Nanobody design against an Archaeoglobus fulgidus protein

The target is a dinitrogenase iron-molybdenum cofactor biosynthesis domain-containing protein from Archaeoglobus fulgidus.

Target sequence: MRVAMPILDQKDGLRVAPHFGKARRFYILDLESGKSSVVEIPEAEKGRGRMIAEILREKGVSVVVCRNIGEGALERLKEAGIEVRKTDKSNPDDAVEDLRV

Starting nanobody, numbered sequentially along the chain: QVQLQESGGGLVQAGDSLRLSCTTSGSTLPFLAMGWFRQAPGEEREFGASISLVGRTKYADSVKGRFTISRDNAKNTVYLQMNSLKAEDTAVYYCAASDRSRLRSLSDVDYWGQGTQVTVSS

This is the structural model for those sequences.
């Protein structure tokens, strides 16, 4: 299972970005291997949610963990076969822990 | 209950390398923060290294740059690669796990292994 999170770099480390559609980078974690990577999202004036959904689908992502997401982006992820899990956590480890249940 | 089993300890010379392994029982490794603590004779058990659920690592200053922690969730195994070993690295090394998302101190540890002896001769 590959999990993606929108991320920001902060002084004290990586954080889950507040808004899915505005994130410039996504952290991708393969839960089975424990390997991870970062994917950068190109700038786009329109259709950013669709572009993100396609990039994540091509990377084999099955789940997105995010704090806030617009309805259009949510639809694009569902169309790509990507499940969306909401979190109130800004710490990436805490956000991944929420997937356990 | 999570059970932890260390292996790979032994007697080596200063400057040598050694790799420790810790195998977990059960299917919960992806959701455990994992780490290694060590205890030299007559001292308290101290933090060595940890790796988080998302693969972020932390090291004690005394081992930074020489030790590398890694995880292979598919094999239910965590590794500690110890390079450039020194006499002061002599200790019992304990695998540790936490149900929480981080492991940085003794109070974070929920599960301990039995320990494996590492002895570094000069």
């Amino acid at each position: 299972m590959r999990v993606a999170m929108p991320i920001l770099d902060q002084k004290d480390g990586l954080r889950v970005a507040p808004h899915f559609g505005k994130a410039r980078r996504f952290y991708i974690l393969d839960l089975e291997s424990g390997k991870s990577s970062v994917v950068e999202i190109p700038e786009a004036e329109k259709g950013r949610g669709r572009m993100i959904a396609e990039i994540l689908r091509e990377k084999g992502v099955s789940v997105v963990v995010c704090r806030n997401i617009g309805e259009g982006a949510l639809e694009r992820l569902k169309e790509a076969g990507i499940e969306v899990r909401k979190t109130d956590k800004s710490n990436p480890d805490d956000a991944v822990e929420d997937l356990r249940v | 209950q999570v059970q932890l089993q260390e292996s790979g300890g032994g007697l080596v010379q200063a400057g040598d390398s050694l790799r420790l392994s810790c195998t977990t029982s059960g299917s919960t490794l992806p959701f455990l923060a994992m780490g290694w603590f060590r205890q030299a004779p007559g001292e308290e058990r101290e933090f060595g290294a940890s790796i988080s659920l998302v693969g972020r690592t932390k090291y004690a200053d005394s081992v930074k740059g020489r030790f590398t922690i890694s995880r292979d969730n598919a094999k239910n195994t965590v590794y500690l690669q110890m390079n450039s070993l020194k006499a002061e690295d002599t200790a019992v090394y304990y695998c540790a796990a936490s149900d929480r998302s981080r492991l940085r101190s003794l109070s974070d540890v929920d599960y301990w292994g039995q320990g494996t002896q590492v002895t570094v001769s000069s």

All structures and binding effects here are computed predictions that experiments would have to confirm.

Round 1 makes P30K/L53I/V54R in the nanobody. P30 in CDR1 grazes target L31. In CDR2, L53 lies against target V96 and E97, and V54 sits among target Y27, L29, P92, D93 and V96. The variant ranks far lower and cannot be placed reliably. Arginine may be ill suited to the largely nonpolar patch around V54, though any of the mutations could be responsible.

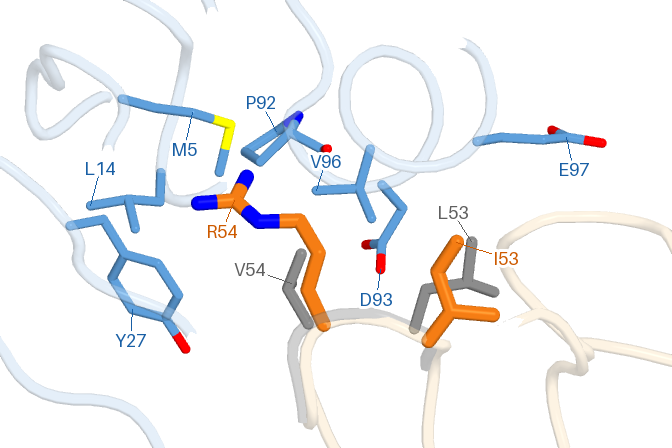
V54R and L53I overlaid on the earlier pose near target Y27, D93 and V96, with old side chains gray, new ones orange and target residues blue. The close-ups each come from a single predicted structure, whose polar contacts are dashed; the text goes by what most predictions agree on, which may be fewer bonds.

Round 2 tries F31V/V54I/S101P on the starting design. Besides V54, this replaces F31, which touches target L99 and R100, and CDR3's S101, which hydrogen-bonds to target D94. The result is a predicted loss, with the pose uncertain. Removing an aromatic ring and a hydroxyl may cost more than isoleucine can add.

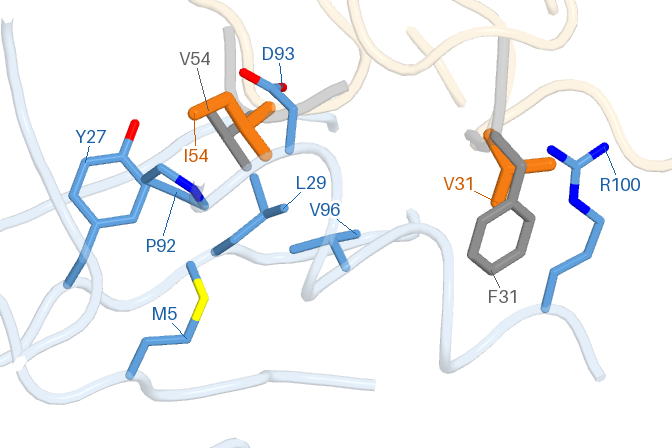
V54I and F31V on the earlier pose, with target Y27, L29, V96 and R100.

Round 3 tests D99H alone. D99 in CDR3 forms a salt bridge and a backbone hydrogen bond with target R100. This design ranks lower. No dependable pose emerges, so it is unclear whether the missing charge or the added ring matters.

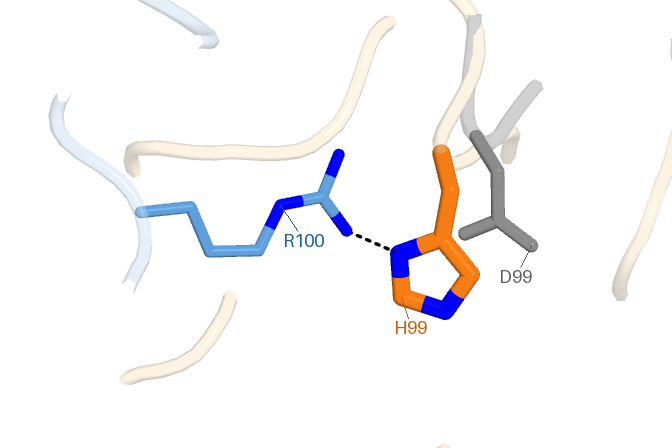
D99H beside target R100.

In round 4, F31E/S101N changes the ring touching target L99 and R100 and the serine bonded to target D94. A predicted loss follows, and the binding geometry is unresolved. Glutamate could in principle pair with target R100, but it probably replaces a hydrophobic ring poorly.

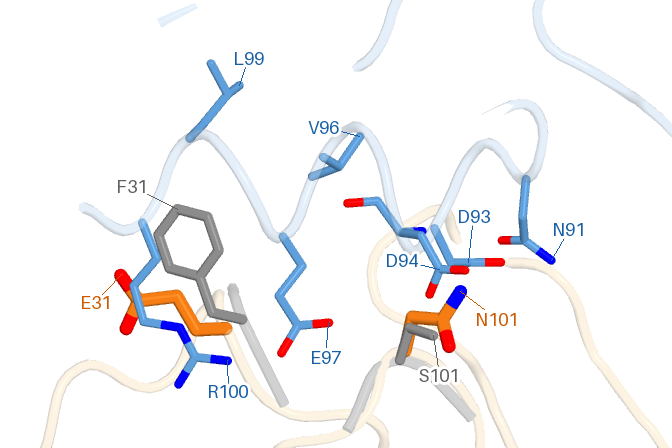
F31E and S101N on the earlier pose, with target D94, L99 and R100.

Round 5 combines P30R/V54T/D99Y, altering the light touch on target L31, the contact with the patch around target Y27, and the salt bridge to target R100. It ranks below the start. Without a trustworthy pose, the effects of these mutations cannot be separated.

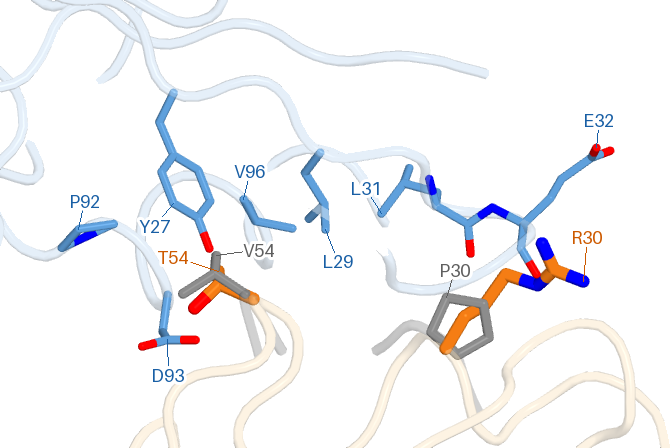
V54T and P30R on the earlier pose, with target Y27, L31 and D93.

Round 6 makes L53Y, where leucine rests on the helix carrying target V96 and E97 and its backbone bonds to target D93. The mutation brings a predicted loss and leaves the pose in doubt. A tyrosine ring may be too bulky against this helix.

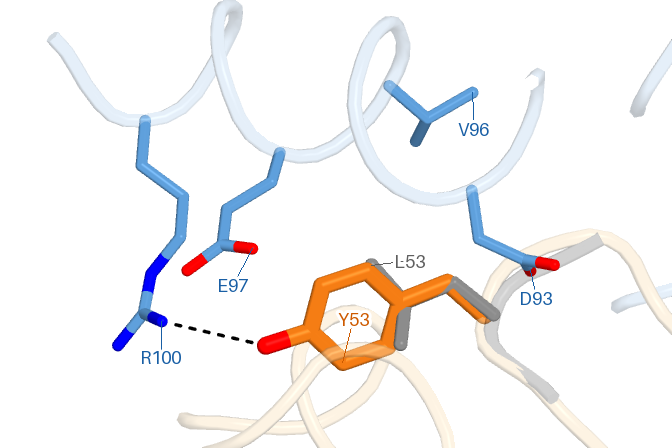
L53Y with target D93, V96, E97 and R100.

Round 7 introduces S52L/S101P/R102G. The serines hydrogen-bond to target D93 and D94 respectively, while R102 has no lasting contact. The predicted loss is large, and no convincing complex forms. Neither leucine nor proline can donate a side-chain hydrogen bond to those acids, and proline and glycine may also reshape CDR3.

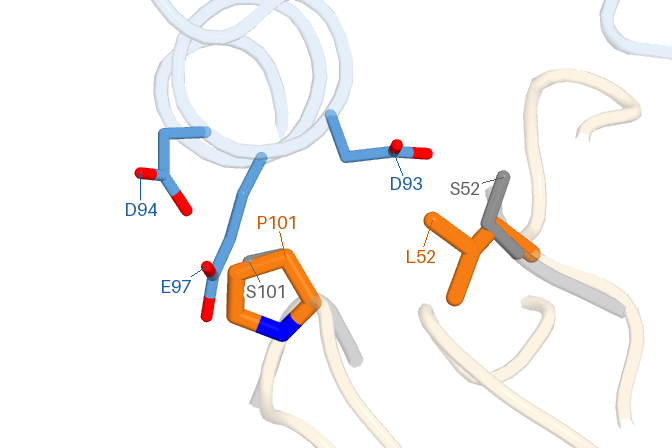
S101P and S52L on the earlier pose, with target D93, D94 and E97.

Round 8 tests D99L, replacing the aspartate paired with target R100. It ranks higher and becomes the best design so far. The new leucine makes no stable contact with the target, but the pose shifts. Nanobody L29 now reaches target E32 and R100, and P30 meets target E32, while F31 stops resting on target L99 and R100. The salt bridge is therefore dispensable in the model. Since histidine also removes the charge and ranks lower, the benefit may come from how leucine settles the loops, which the contacts do not explain.

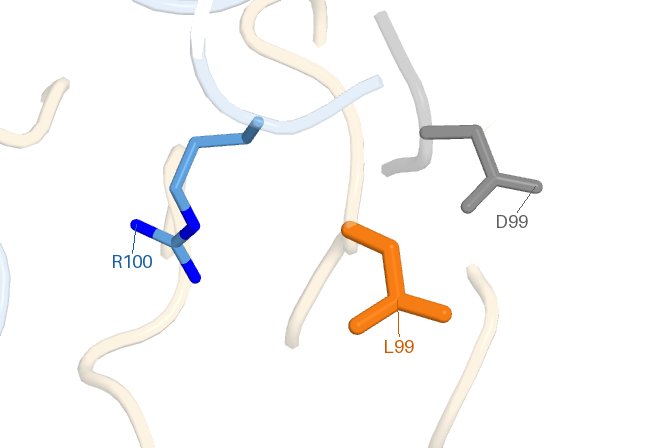
D99L beside target R100.

Round 9 adds T28R/P30Q to the D99L design. In CDR1, T28 brushes target E32, while P30 lies against it and makes a backbone hydrogen bond to target R100. The pair ranks far lower, with no reliable placement. Putting arginine near an acid is evidently not enough, although either mutation could be the cause.

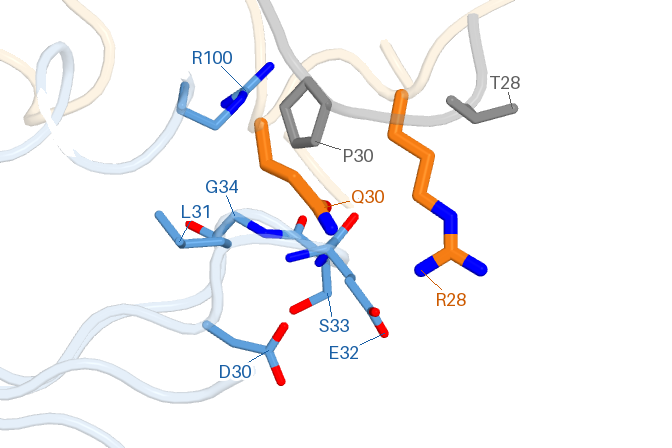
P30Q and T28R on the earlier pose, with target L31, E32 and R100.

Round 10 tries P30Y/S52H/R56L. P30 touches target E32, and S52 bonds to target D93. R56 in CDR2 forms a salt bridge with that same aspartate and bonds to the backbone of target L14. A large predicted loss results, with the complex poorly defined. Disturbing both polar partners of target D93 together is a plausible reason.

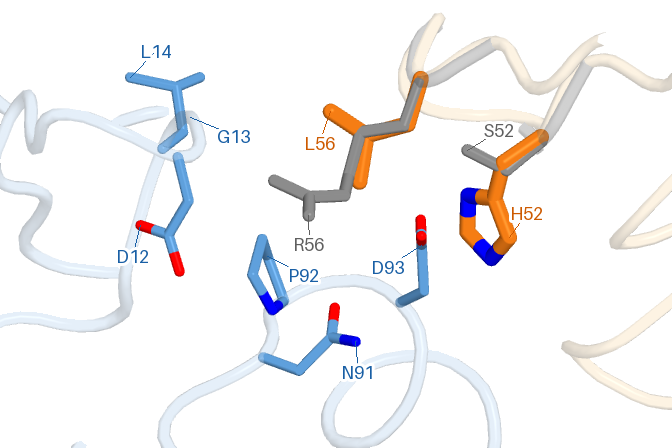
R56L and S52H on the earlier pose, with target L14, P92 and D93.

Round 11 makes T28R/P30Q/V54Y, changing the residues beside target E32 along with V54, which in the shifted pose rests only on target Y27. This too ranks far lower and yields no firm pose. The first two mutations already give a large predicted loss together, so little can be learned about the tyrosine.

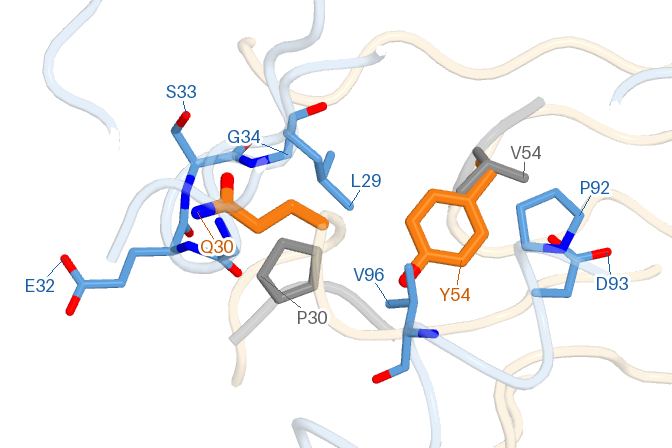
V54Y and P30Q on the earlier pose, with target L29, L31, E32 and V96.

Round 12 brings T28K/V54T, at the threonine skimming target E32 and the valine against target Y27. It gives a predicted gain, and both mutations join D99L in the best design so far. K28 still only brushes target E32. T54 keeps the contact with target Y27 and hydrogen-bonds to target D93 through both side chain and backbone. S101 regains its bond to target D94, while the salt bridges from R56 to target D93 and from nanobody R100 to target E97 disappear. Threonine offers a hydroxyl within a valine-like shape, a likely contributor, though it is not tested alone.

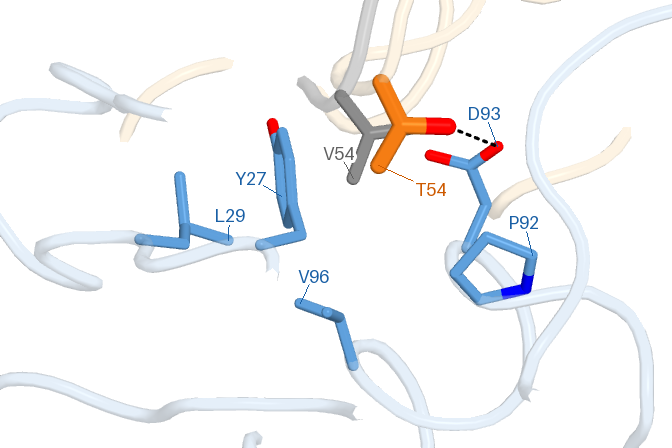
V54T with target Y27, L29, P92, D93 and V96.

Round 13 applies K28R/L29Y/T54Y to that design. K28 is at the edge of target E32, nanobody L29 touches target E32 and R100, and T54 bonds to target D93. The variant ranks far lower, and its pose is uncertain. Arginine at 28 recurs from rounds 9 and 11, making it a suspect, but it always arrives with other mutations.

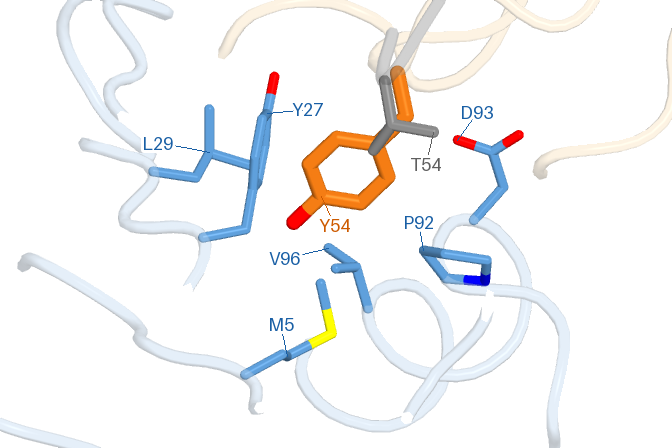
T54Y with target M5, Y27, L29, D93 and V96.

Round 14 replaces nanobody leucines with L29V/L32F/L53Y. L29 contacts target E32 and R100, L32 lies along target V96, E97 and R100, and L53 touches target L29. The prediction is a large loss, with no settled binding mode. The added rings may crowd the interface, in keeping with the lower rank of L53Y alone.

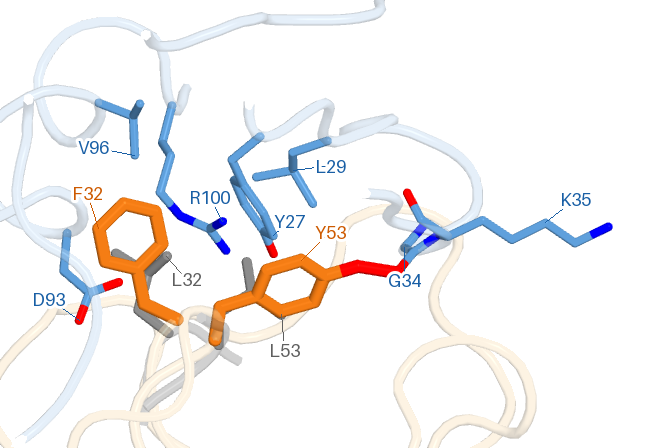
L53Y and L32F with target L29, V96 and R100.

Round 15 makes L29Y/P30Q/T54Y. Nanobody L29 lies against target E32 and R100, P30 touches target E32 and S33, and T54 meets target Y27 and D93. The design ranks far higher and is now the best design so far. Y54 spreads across target M5, Y27, L29, P92, D93 and V96, keeping the backbone bond to D93. Y29 rests on target L31 and E32. Q30 pairs backbone to backbone with target L31, bonds to the backbone of target E32 and retains the bond to target R100. K28 gains a salt bridge to target E32, while framework N73 loses its bond to target G34.

The Y54 ring probably fills the hydrophobic patch better than smaller residues do, and replacing proline frees a backbone NH for hydrogen bonding. Round 13 carries the same tyrosines, so their value appears to depend on having Q30, keeping K28, or both.

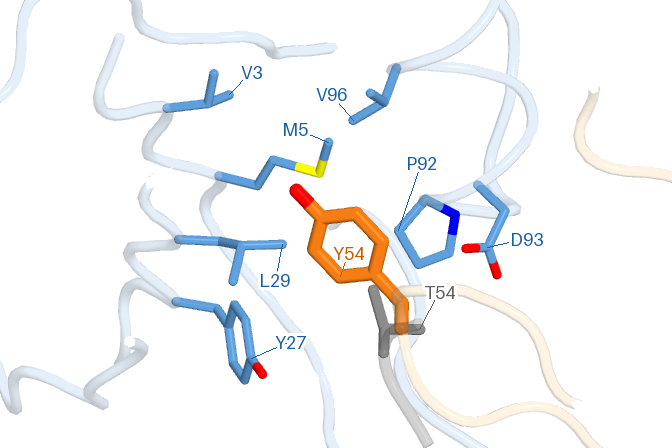
T54Y with target V3, M5, Y27, L29, P92, D93 and V96.

Round 16 tests Q30W/Y54N on this design, replacing the glutamine bonded to the target's L31 and E32 loop and the tyrosine covering the hydrophobic patch. The predicted loss is large, and the pose becomes unreliable. Asparagine likely leaves the patch underfilled, and tryptophan may fit the loop poorly.

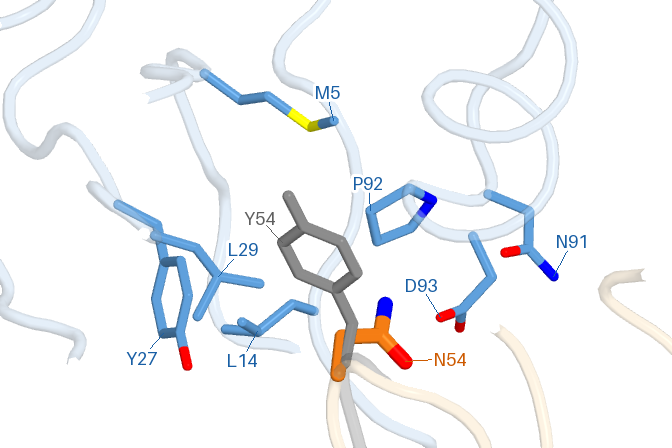
Y54N on the earlier pose, with target M5, Y27, L29 and D93.

Round 17 makes only Y54K, exchanging the ring that lies among target M5, Y27, L29 and V96. It ranks far lower, with no credible placement. Although target D93 is nearby, lysine probably brings charge into a mostly nonpolar site while giving up the ring's broad contact.

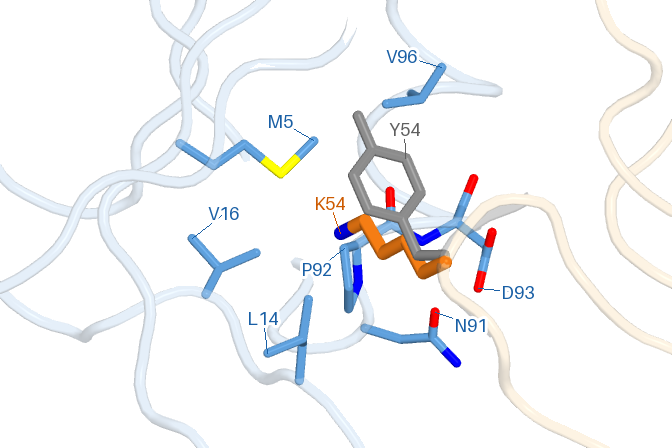
Y54K on the earlier pose, with target M5, L14, P92, D93 and V96.

The best design overall comes from round 15 and carries T28K/L29Y/P30Q/V54Y/D99L. It ranks far higher than the start, and its interface is predicted with confidence.

Final sequence: QVQLQESGGGLVQAGDSLRLSCTTSGSKYQFLAMGWFRQAPGEEREFGASISLYGRTKYADSVKGRFTISRDNAKNTVYLQMNSLKAEDTAVYYCAASLRSRLRSLSDVDYWGQGTQVTVSS

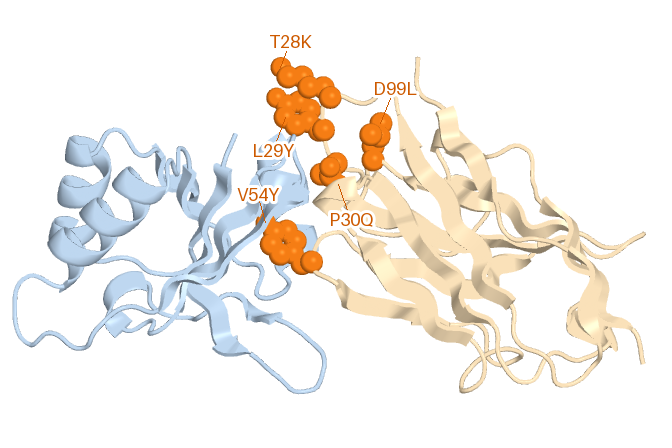
The final complex, with the target pale blue, the nanobody pale orange and side chains that differ from the start as orange spheres.

The predictions favor a nanobody that covers the target's hydrophobic patch at M5, Y27, L29, P92 and V96 with tyrosine at position 54, together with a CDR1 that follows the target loop from L31 to G34. There the favored combination is lysine at 28 for the acid, tyrosine at 29 for surface contact and glutamine at 30 for hydrogen bonds to the backbone. The target's acidic helix is met by the small hydroxyls of S52 and S101, which bond to target D93, D94 and E97, while R56 pairs with target D12. Leucine suits nanobody positions 32 and 53 at the interface, and also position 99, where its effect seems indirect.

The clearest things to avoid, each tested alone, are lysine at 54, tyrosine at 53 and histidine at 99. Arginine at 28 and replacements of either serine appear only in lower-ranking combinations, so the case against them is weaker. The predictions also favor judging CDR1 and position 54 together, because the same tyrosines accompany both a large predicted loss and a large predicted gain.